Scientist: The target is PRTRC system protein E from Megamonas, with this sequence: MSNVTINKIKYQESSGKLTIEYMRTNENKKPSYHTSIFNDEPAPEFFTALKNLTKPTLNILGLGALLIKRIKPYAVSFKYAEDKTMSAVISSMFYVPSADREIVVNTPLMKCPSDEVEASQAGFFNQEAVDALWAFEQEARKYLDGKRNQISLFGEDTEAETTANDVSVVDVPKPNNVVQMPTVAQ

The starting minibinder has this sequence: SLTPEEEKEFLHFFRREIMRYPGEYPEAMQNPEEYLEENLDYWLDRFDEYLARKGRPRAGRRRR

Predicted starting complex, target first:
């Protein structure tokens, strides 16, 4: 059993590619570093976790709640300080209507709060952000372990079961009938 | 022994602590449910200490 430390999770909506940067360590081995690009669609819970980064990102950037539909988080970069504490940057696409263009907007590097720091202090994630980052990081781990979008209502098992164990290369996906239809957002 | 509100706060505390030091808790990051089950008394003790430091001793705390 190997220990995984995730350094970056990036989902590119335009290509459907998921990039995960991570380090594997075993007690008896030197660490190995991986940047893996996956073509298999993540499970719906991954996208829910990604979407839940939206409100924390708006709050960190000081943007008004009316802008929630213009901002789409797509990546988190994790940094680990010398004292092992986690910090992160949340990256989003922000739609600028007057330009009909999206731009990249990054949060500042924000720290995870400690017992001595209230979650609302400047420079630190609040609890909503911590919970959202937790869920997103956990879904990326489940994806690394083989979790995929499994829409059995469309008549086929996904090939994710077979490809999940060997996903460091571009897969030739066999899309199930309709990939992202089980959830209707309101 | 935890009330529903205490359980929610406990899980927030646990996730916050693990996310602060993920490299120190690789088993918790890998399988948090199993890790928590195996280490529950340790984390409940830490939670009780945390609440005591905040002046909010746990309502369901044992009196022993």
């Amino acid at each position: 059993m190997s220990n995984v430390t995730i350094n970056k999770i990036k989902y590119q909506e335009s290509s459907g590619k998921l990039t995960i940067e991570y380090m594997r360590t075993n007690e008896n081995k030197k660490p190995s570093y991986h940047t893996s690009i996956f073509n298999d669609e993540p499970a719906p819970e991954f996208f829910t976790a990604l979407k839940n980064l939206t409100k924390p990102t708006l709050n960190i950037l000081g943007l008004g709640a009316l802008l929630i539909k213009r901002i789409k988080p797509y990546a988190v970069s994790f940094k680990y300080a010398e004292d092992k504490t986690m910090s992160a940057v949340i990256s989003s696409m922000f739609y600028v209507p007057s330009a009909d263009r999206e731009i990249v907007v990054n949060t500042p590097l924000m720290k995870c709060p400690s017992d001595e720091v209230e979650a609302s202090q400047a420079g630190f994630f609040n609890q909503e952000a911590v919970d959202a980052l937790w869920a997103f990081e956990q879904e990326a781990r489940k994806y690394l372990d083989g979790k995929r979008n499994q829409i059995s209502l469309f008549g086929e098992d996904t090939e994710a079961e077979t490809t999940a164990n060997d996903v460091s290369v571009v897969d030739v996906p066999k899309p199930n009938n309709v990939v992202q239809m089980p959830t209707v957002a309101q | 022994s935890l009330t529903p509100e205490e359980e929610k706060e406990f899980l927030h505390f646990f996730r916050r602590e693990i996310m602060r030091y993920p490299g120190e808790y690789p088993e918790a990051m890998q399988n948090p449910e199993e890790y928590l089950e195996e280490n529950l008394d340790y984390w409940l003790d830490r939670f009780d200490e945390y609440l005591a430091r905040k002046g909010r001793p746990r309502a369901g705390r044992r009196r022993r």

Colleague: All the structures and binding effects we discuss come from computation, not measurement.

Scientist: The first round is R16Y, in the binder's first helix. R16 lies against the target's P113 and hydrogen-bonds to its Q127. Where does the variant stand against the starting design in predicted binding?

Colleague: Far behind, so R16 stays. The variant has no reliable bound position. Tyrosine probably cannot reproduce the flexible reach and hydrogen bonding of arginine here.

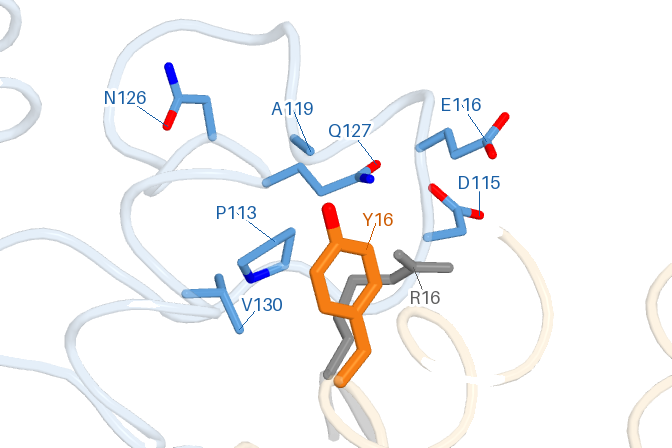
R16Y, with the old side chain in gray, the new one in orange, and target residues including P113, D115 and Q127 in blue. Dashes in these pictures mark polar contacts in a single prediction; the text follows the consensus of the predictions, so the two can differ.

Scientist: E24, in the binder loop after that helix, rests against the target's K84 and forms a salt bridge with it. Is predicted binding preserved in E24Q?

Colleague: No, it's reduced, and the swap is dropped. Q24 makes no lasting contact, and the binder's M19 and P22 lose their packing against the target's V130 and M86, respectively. Glutamine is about the same size but neutral, which suggests that the charge helps secure this loop.

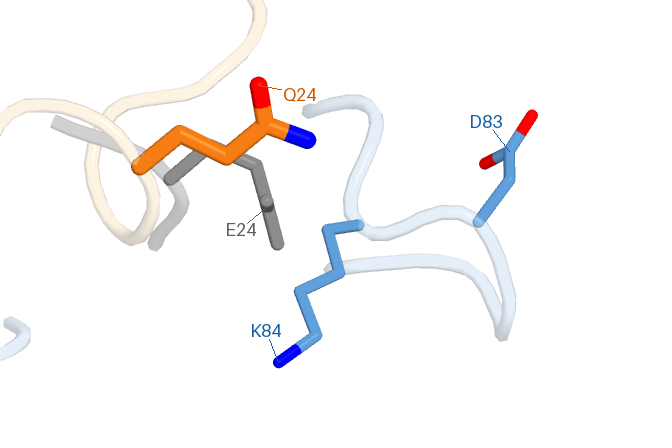
E24Q beside the target's D83 and K84.

Scientist: Back in the first helix, I18 touches the target's W134. After I18V, is the binder predicted to bind more or less avidly?

Colleague: More avidly, it seems, making this the best design so far. V18 still touches W134, so the contacts don't explain the gain. The smaller hydrophobic side chain may simply fit more comfortably beside the ring.

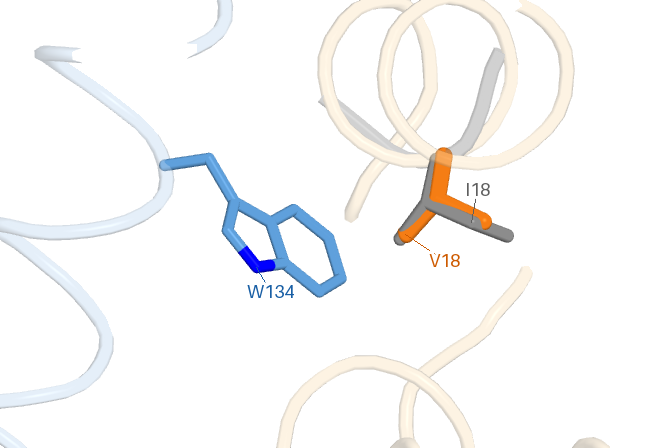
I18V beside the target's W134.

Scientist: The binder's loop residue P22 nestles against the target's Y80 and M86. Is adding P22L expected to increase affinity?

Colleague: No, a decrease is expected, so P22 stays. Leucine keeps Y80 but loses M86. The binder also loses E24's salt bridge and the hydrogen bond from its K54 to the backbone of the target's D115. Proline's rigid ring may hold the loop in a shape that suits this surface.

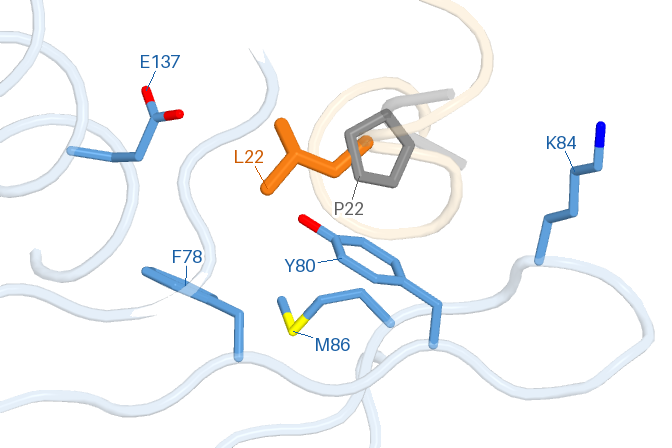
P22L among target residues including Y80, K84 and M86.

Scientist: In the first helix, R15 forms a salt bridge with the target's D131 and leans on its W134, while R16 meets the target's P113 and Q127. Is modelled binding enhanced by R15M/R16N?

Colleague: No, it's greatly diminished, and both arginines stay. No dependable bound arrangement emerges. Methionine cannot form the salt bridge and asparagine has much less reach, so either could be responsible, but this round doesn't separate them.

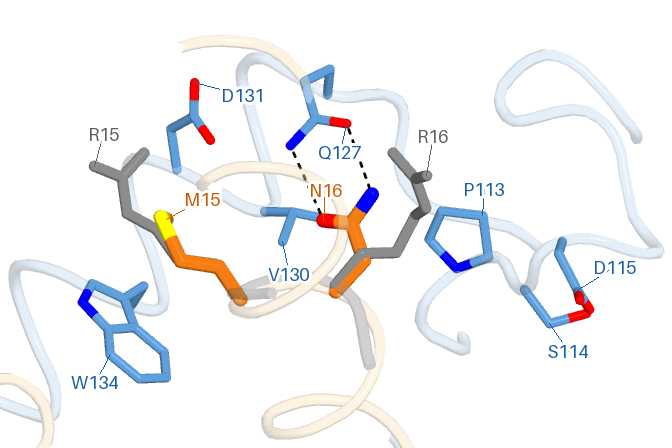
R15M/R16N with target residues including P113, Q127, D131 and W134.

Scientist: Y21, in the binder's loop, currently touches the target's T85. Where does Y21I stand relative to the best design so far?

Colleague: Ahead in predicted binding, so it joins I18V. I21 touches the target's K84 as well as T85. Elsewhere, the binder's M29 gains contact with the target's W134, and its Q30 hydrogen-bonds to the target's R141. A compact, branched side chain may help the loop and the following helix settle.

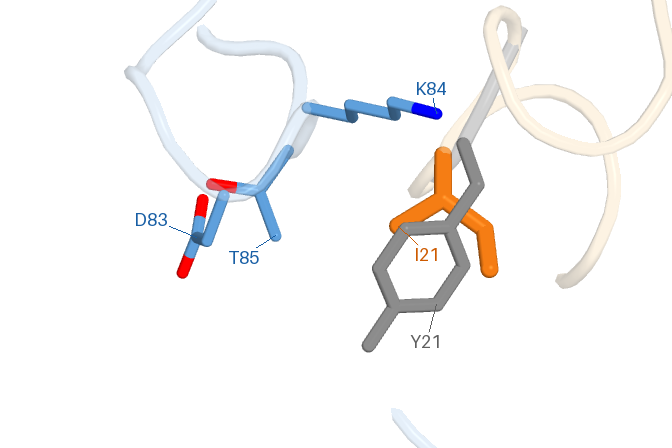
Y21I beside the target's D83, K84 and T85.

Scientist: Next is E17N/Y42E, in the binder's first and third helices. Neither old residue has a stable target contact now, though E17 sits near the target's D115 in the starting design. Is predicted binding preserved?

Colleague: Preserved and improved, so both swaps carry forward. N17 hydrogen-bonds to D115, and the binder's R16 gains a salt bridge to the same aspartate. The binder's M19 trades the target's V130 for F78 and E137, while Q30 loses its hydrogen bond. Removing a negative charge near D115 plausibly helps, and E42 makes no lasting contact, but neither swap is tested alone.

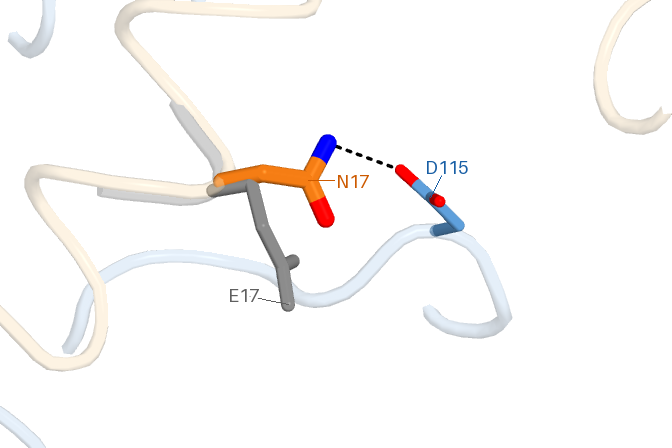
E17N beside the target's D115.

Scientist: M29, in the binder's second helix, lies against the target's W134 and R141 and makes a backbone hydrogen bond to its Q138. After M29Y, is binding expected to be more or less avid?

Colleague: Much less avid, it seems, so M29 stays. Tyrosine keeps those contacts and adds packing and a hydrogen bond with the target's E137. However, the binder's H12 and R16 lose hydrogen bonds to the target's Q127, and M19 shifts from the target's F78 to V130. Accommodating the ring may pull the first helix out of place.

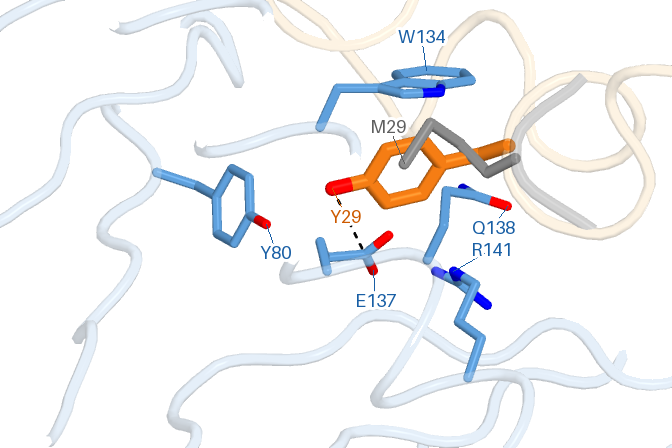
M29Y among target residues including W134, E137, Q138 and R141.

Scientist: The binder's N17 hydrogen-bonds to the target's D115, and R53, in the binder's third helix, forms a salt bridge with it. Is N17R/R53M expected to increase affinity?

Colleague: No, little change is expected, and the pair isn't kept. R17 forms a salt bridge with D115, while M53 has no persistent contact. The positive partner effectively moves between helices, so gain and loss may cancel.

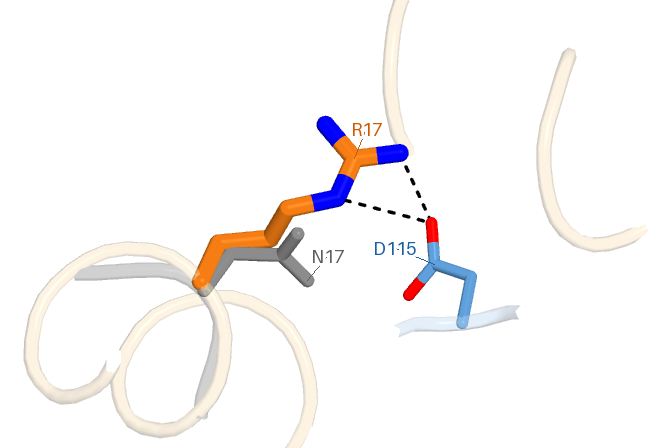
N17R beside the target's D115.

Scientist: H12, in the binder's first helix, hydrogen-bonds to the target's D131 and meets its Q127 through packing and a backbone hydrogen bond. Does H12F enhance predicted binding?

Colleague: No, it's essentially unaltered, so H12 remains. F12 lies against the target's Q127, V130 and D131, but histidine's hydrogen bonds are gone, as is the one from the binder's R16 to Q127. The added nonpolar contact may roughly repay those losses.

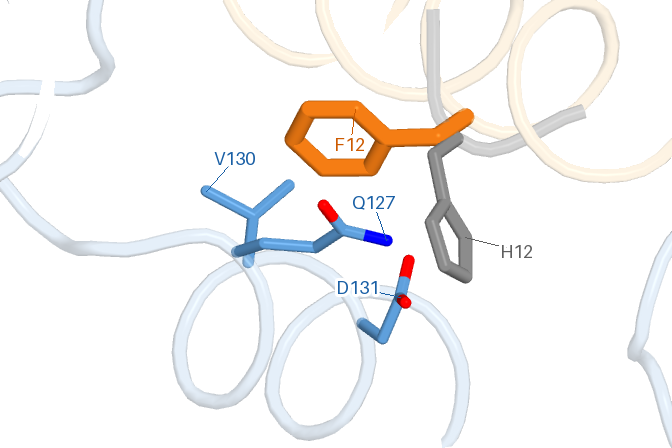
H12F beside the target's Q127, V130 and D131.

Scientist: The binder's I21 now rests on the target's T85. Where does I21P stand against the best design so far?

Colleague: Far behind in predicted binding, and it's discarded. P21 touches the target's K84 instead. The backbone hydrogen bond between the binder's R20 and the target's M86 disappears, along with those from H12 and R16 to the target's Q127. Proline probably distorts the backbone where the first helix ends.

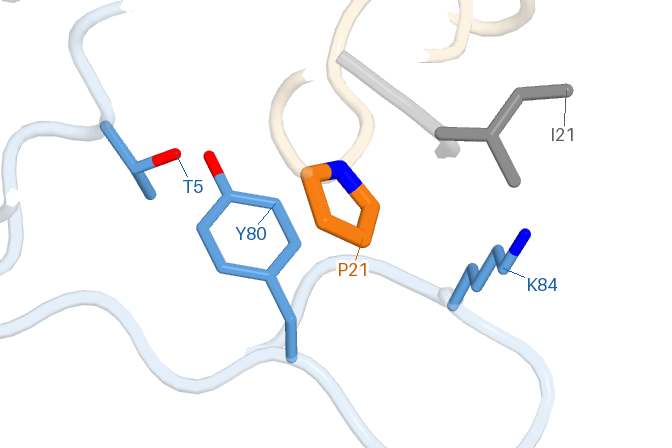
I21P, with the old binder laid onto the new pose, near the target's T5, Y80 and K84.

Scientist: Starting again from I21 against the target's T85, is predicted binding preserved in I21V?

Colleague: Yes, essentially preserved, though I21 stays. Valine also rests on T85. With tyrosine and proline both faring worse than isoleucine, this position seems to favor a compact, branched side chain on an ordinary backbone.

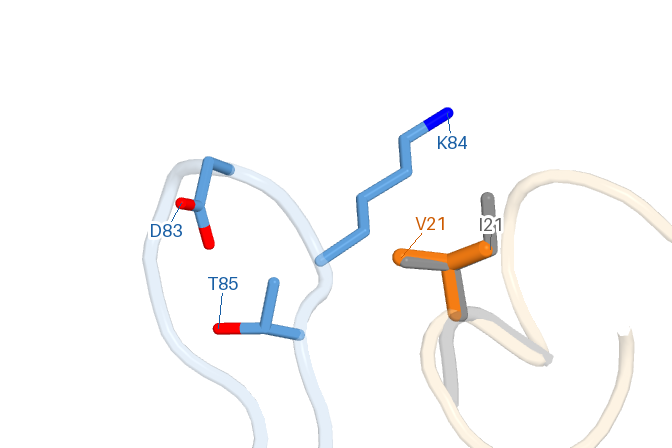
I21V beside the target's D83, K84 and T85.

Scientist: Next door, the binder's P22 still sits against the target's Y80 and M86. After P22Y, is modelled binding more or less avid?

Colleague: Far less avid, it seems, so proline remains. On the target, tyrosine keeps Y80, loses M86, reaches T5 and E137, and hydrogen-bonds to E137, R141 and the backbones of I6 and K84. Yet the binder's E24 loses its hold on K84. Both leucine and tyrosine cost that salt bridge and the M86 contact, suggesting that loop shape matters more than added contacts.

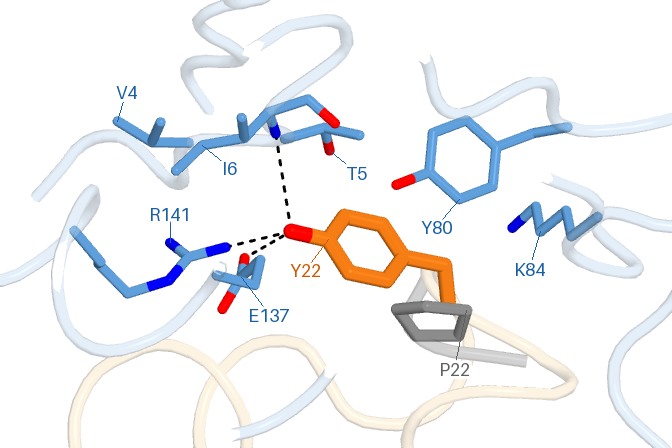
P22Y among target residues including T5, I6, Y80, K84, E137 and R141.

Scientist: R20 ends the binder's first helix, pairing backbone to backbone with the target's M86 and lying along its C112, P113 and S114. Is R20D expected to increase affinity?

Colleague: No, a large decrease is expected, and R20 stays. The variant cannot be placed on the target with confidence. Aspartate is probably too short to cover that target loop, and it brings negative charge toward a region that is already acidic.

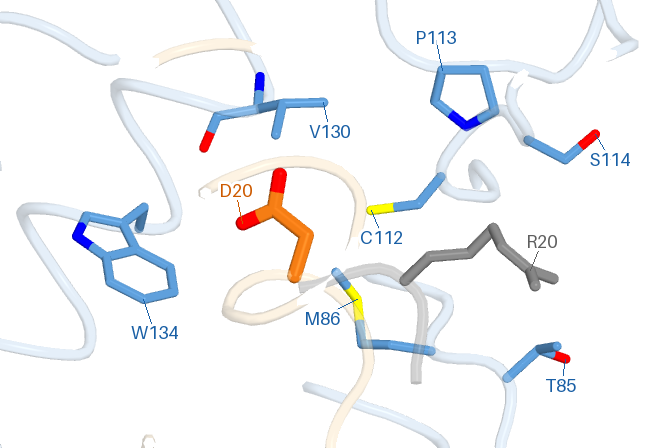
R20D, with the variant laid onto the earlier design's pose, near target residues including M86, C112, P113 and S114.

Scientist: The binder's M29 still touches the target's W134 and R141, with its backbone bonded to Q138. Is predicted binding enhanced by M29T?

Colleague: No, it's diminished, so methionine stays. T29 keeps only the backbone hydrogen bond, and the binder's P22 and E24 lose packing against the target's M86 and K84, respectively. Threonine seems too short and tyrosine too bulky for a site that suits a long, flexible side chain.

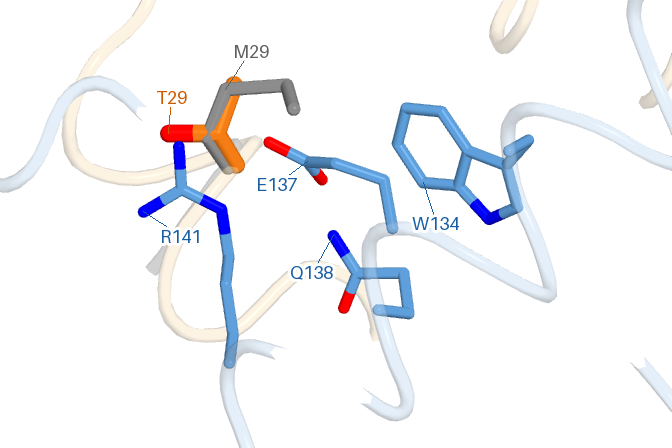
M29T beside the target's W134, E137, Q138 and R141.

Scientist: Which design is best overall?

Colleague: The one carrying E17N/I18V/Y21I/Y42E. It is predicted to bind far better than the start, with a confidently modelled interface. Its sequence is: SLTPEEEKEFLHFFRRNVMRIPGEYPEAMQNPEEYLEENLDEWLDRFDEYLARKGRPRAGRRRR

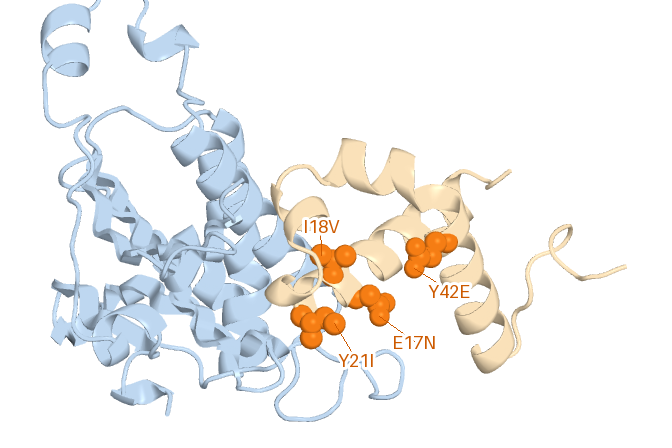
The final complex, with the target in pale blue, the binder in pale orange, and the E17N/I18V/Y21I/Y42E side chains as orange spheres.

Scientist: What does this target want from a binder?

Colleague: The predictions favor hydrophobic packing around the target's W134, supplied by the binder's F14, V18, M19, M29 and P32. Valine does better than isoleucine at 18, and methionine better than tyrosine or threonine at 29. The other positions in that patch are untested.

Around it, they favor positive or neutral polar partners for the target's acids: the binder's R15 for D131, and its R16, N17 and R53 for D115. R20 supplies a long side chain along the target's C112 to S114 and a backbone bond to its M86. Binder position 12 accepts histidine or phenylalanine. In the binder's loop, the preference is for isoleucine or valine at 21, proline at 22, and a negative charge at 24 facing the target's K84.

The predictions argue against stripping the arginines from positions 15, 16 and 20, putting proline at 21, or putting larger residues at 22. Extra contacts at one position can come with weaker predicted binding when established hydrogen bonds and salt bridges are lost elsewhere.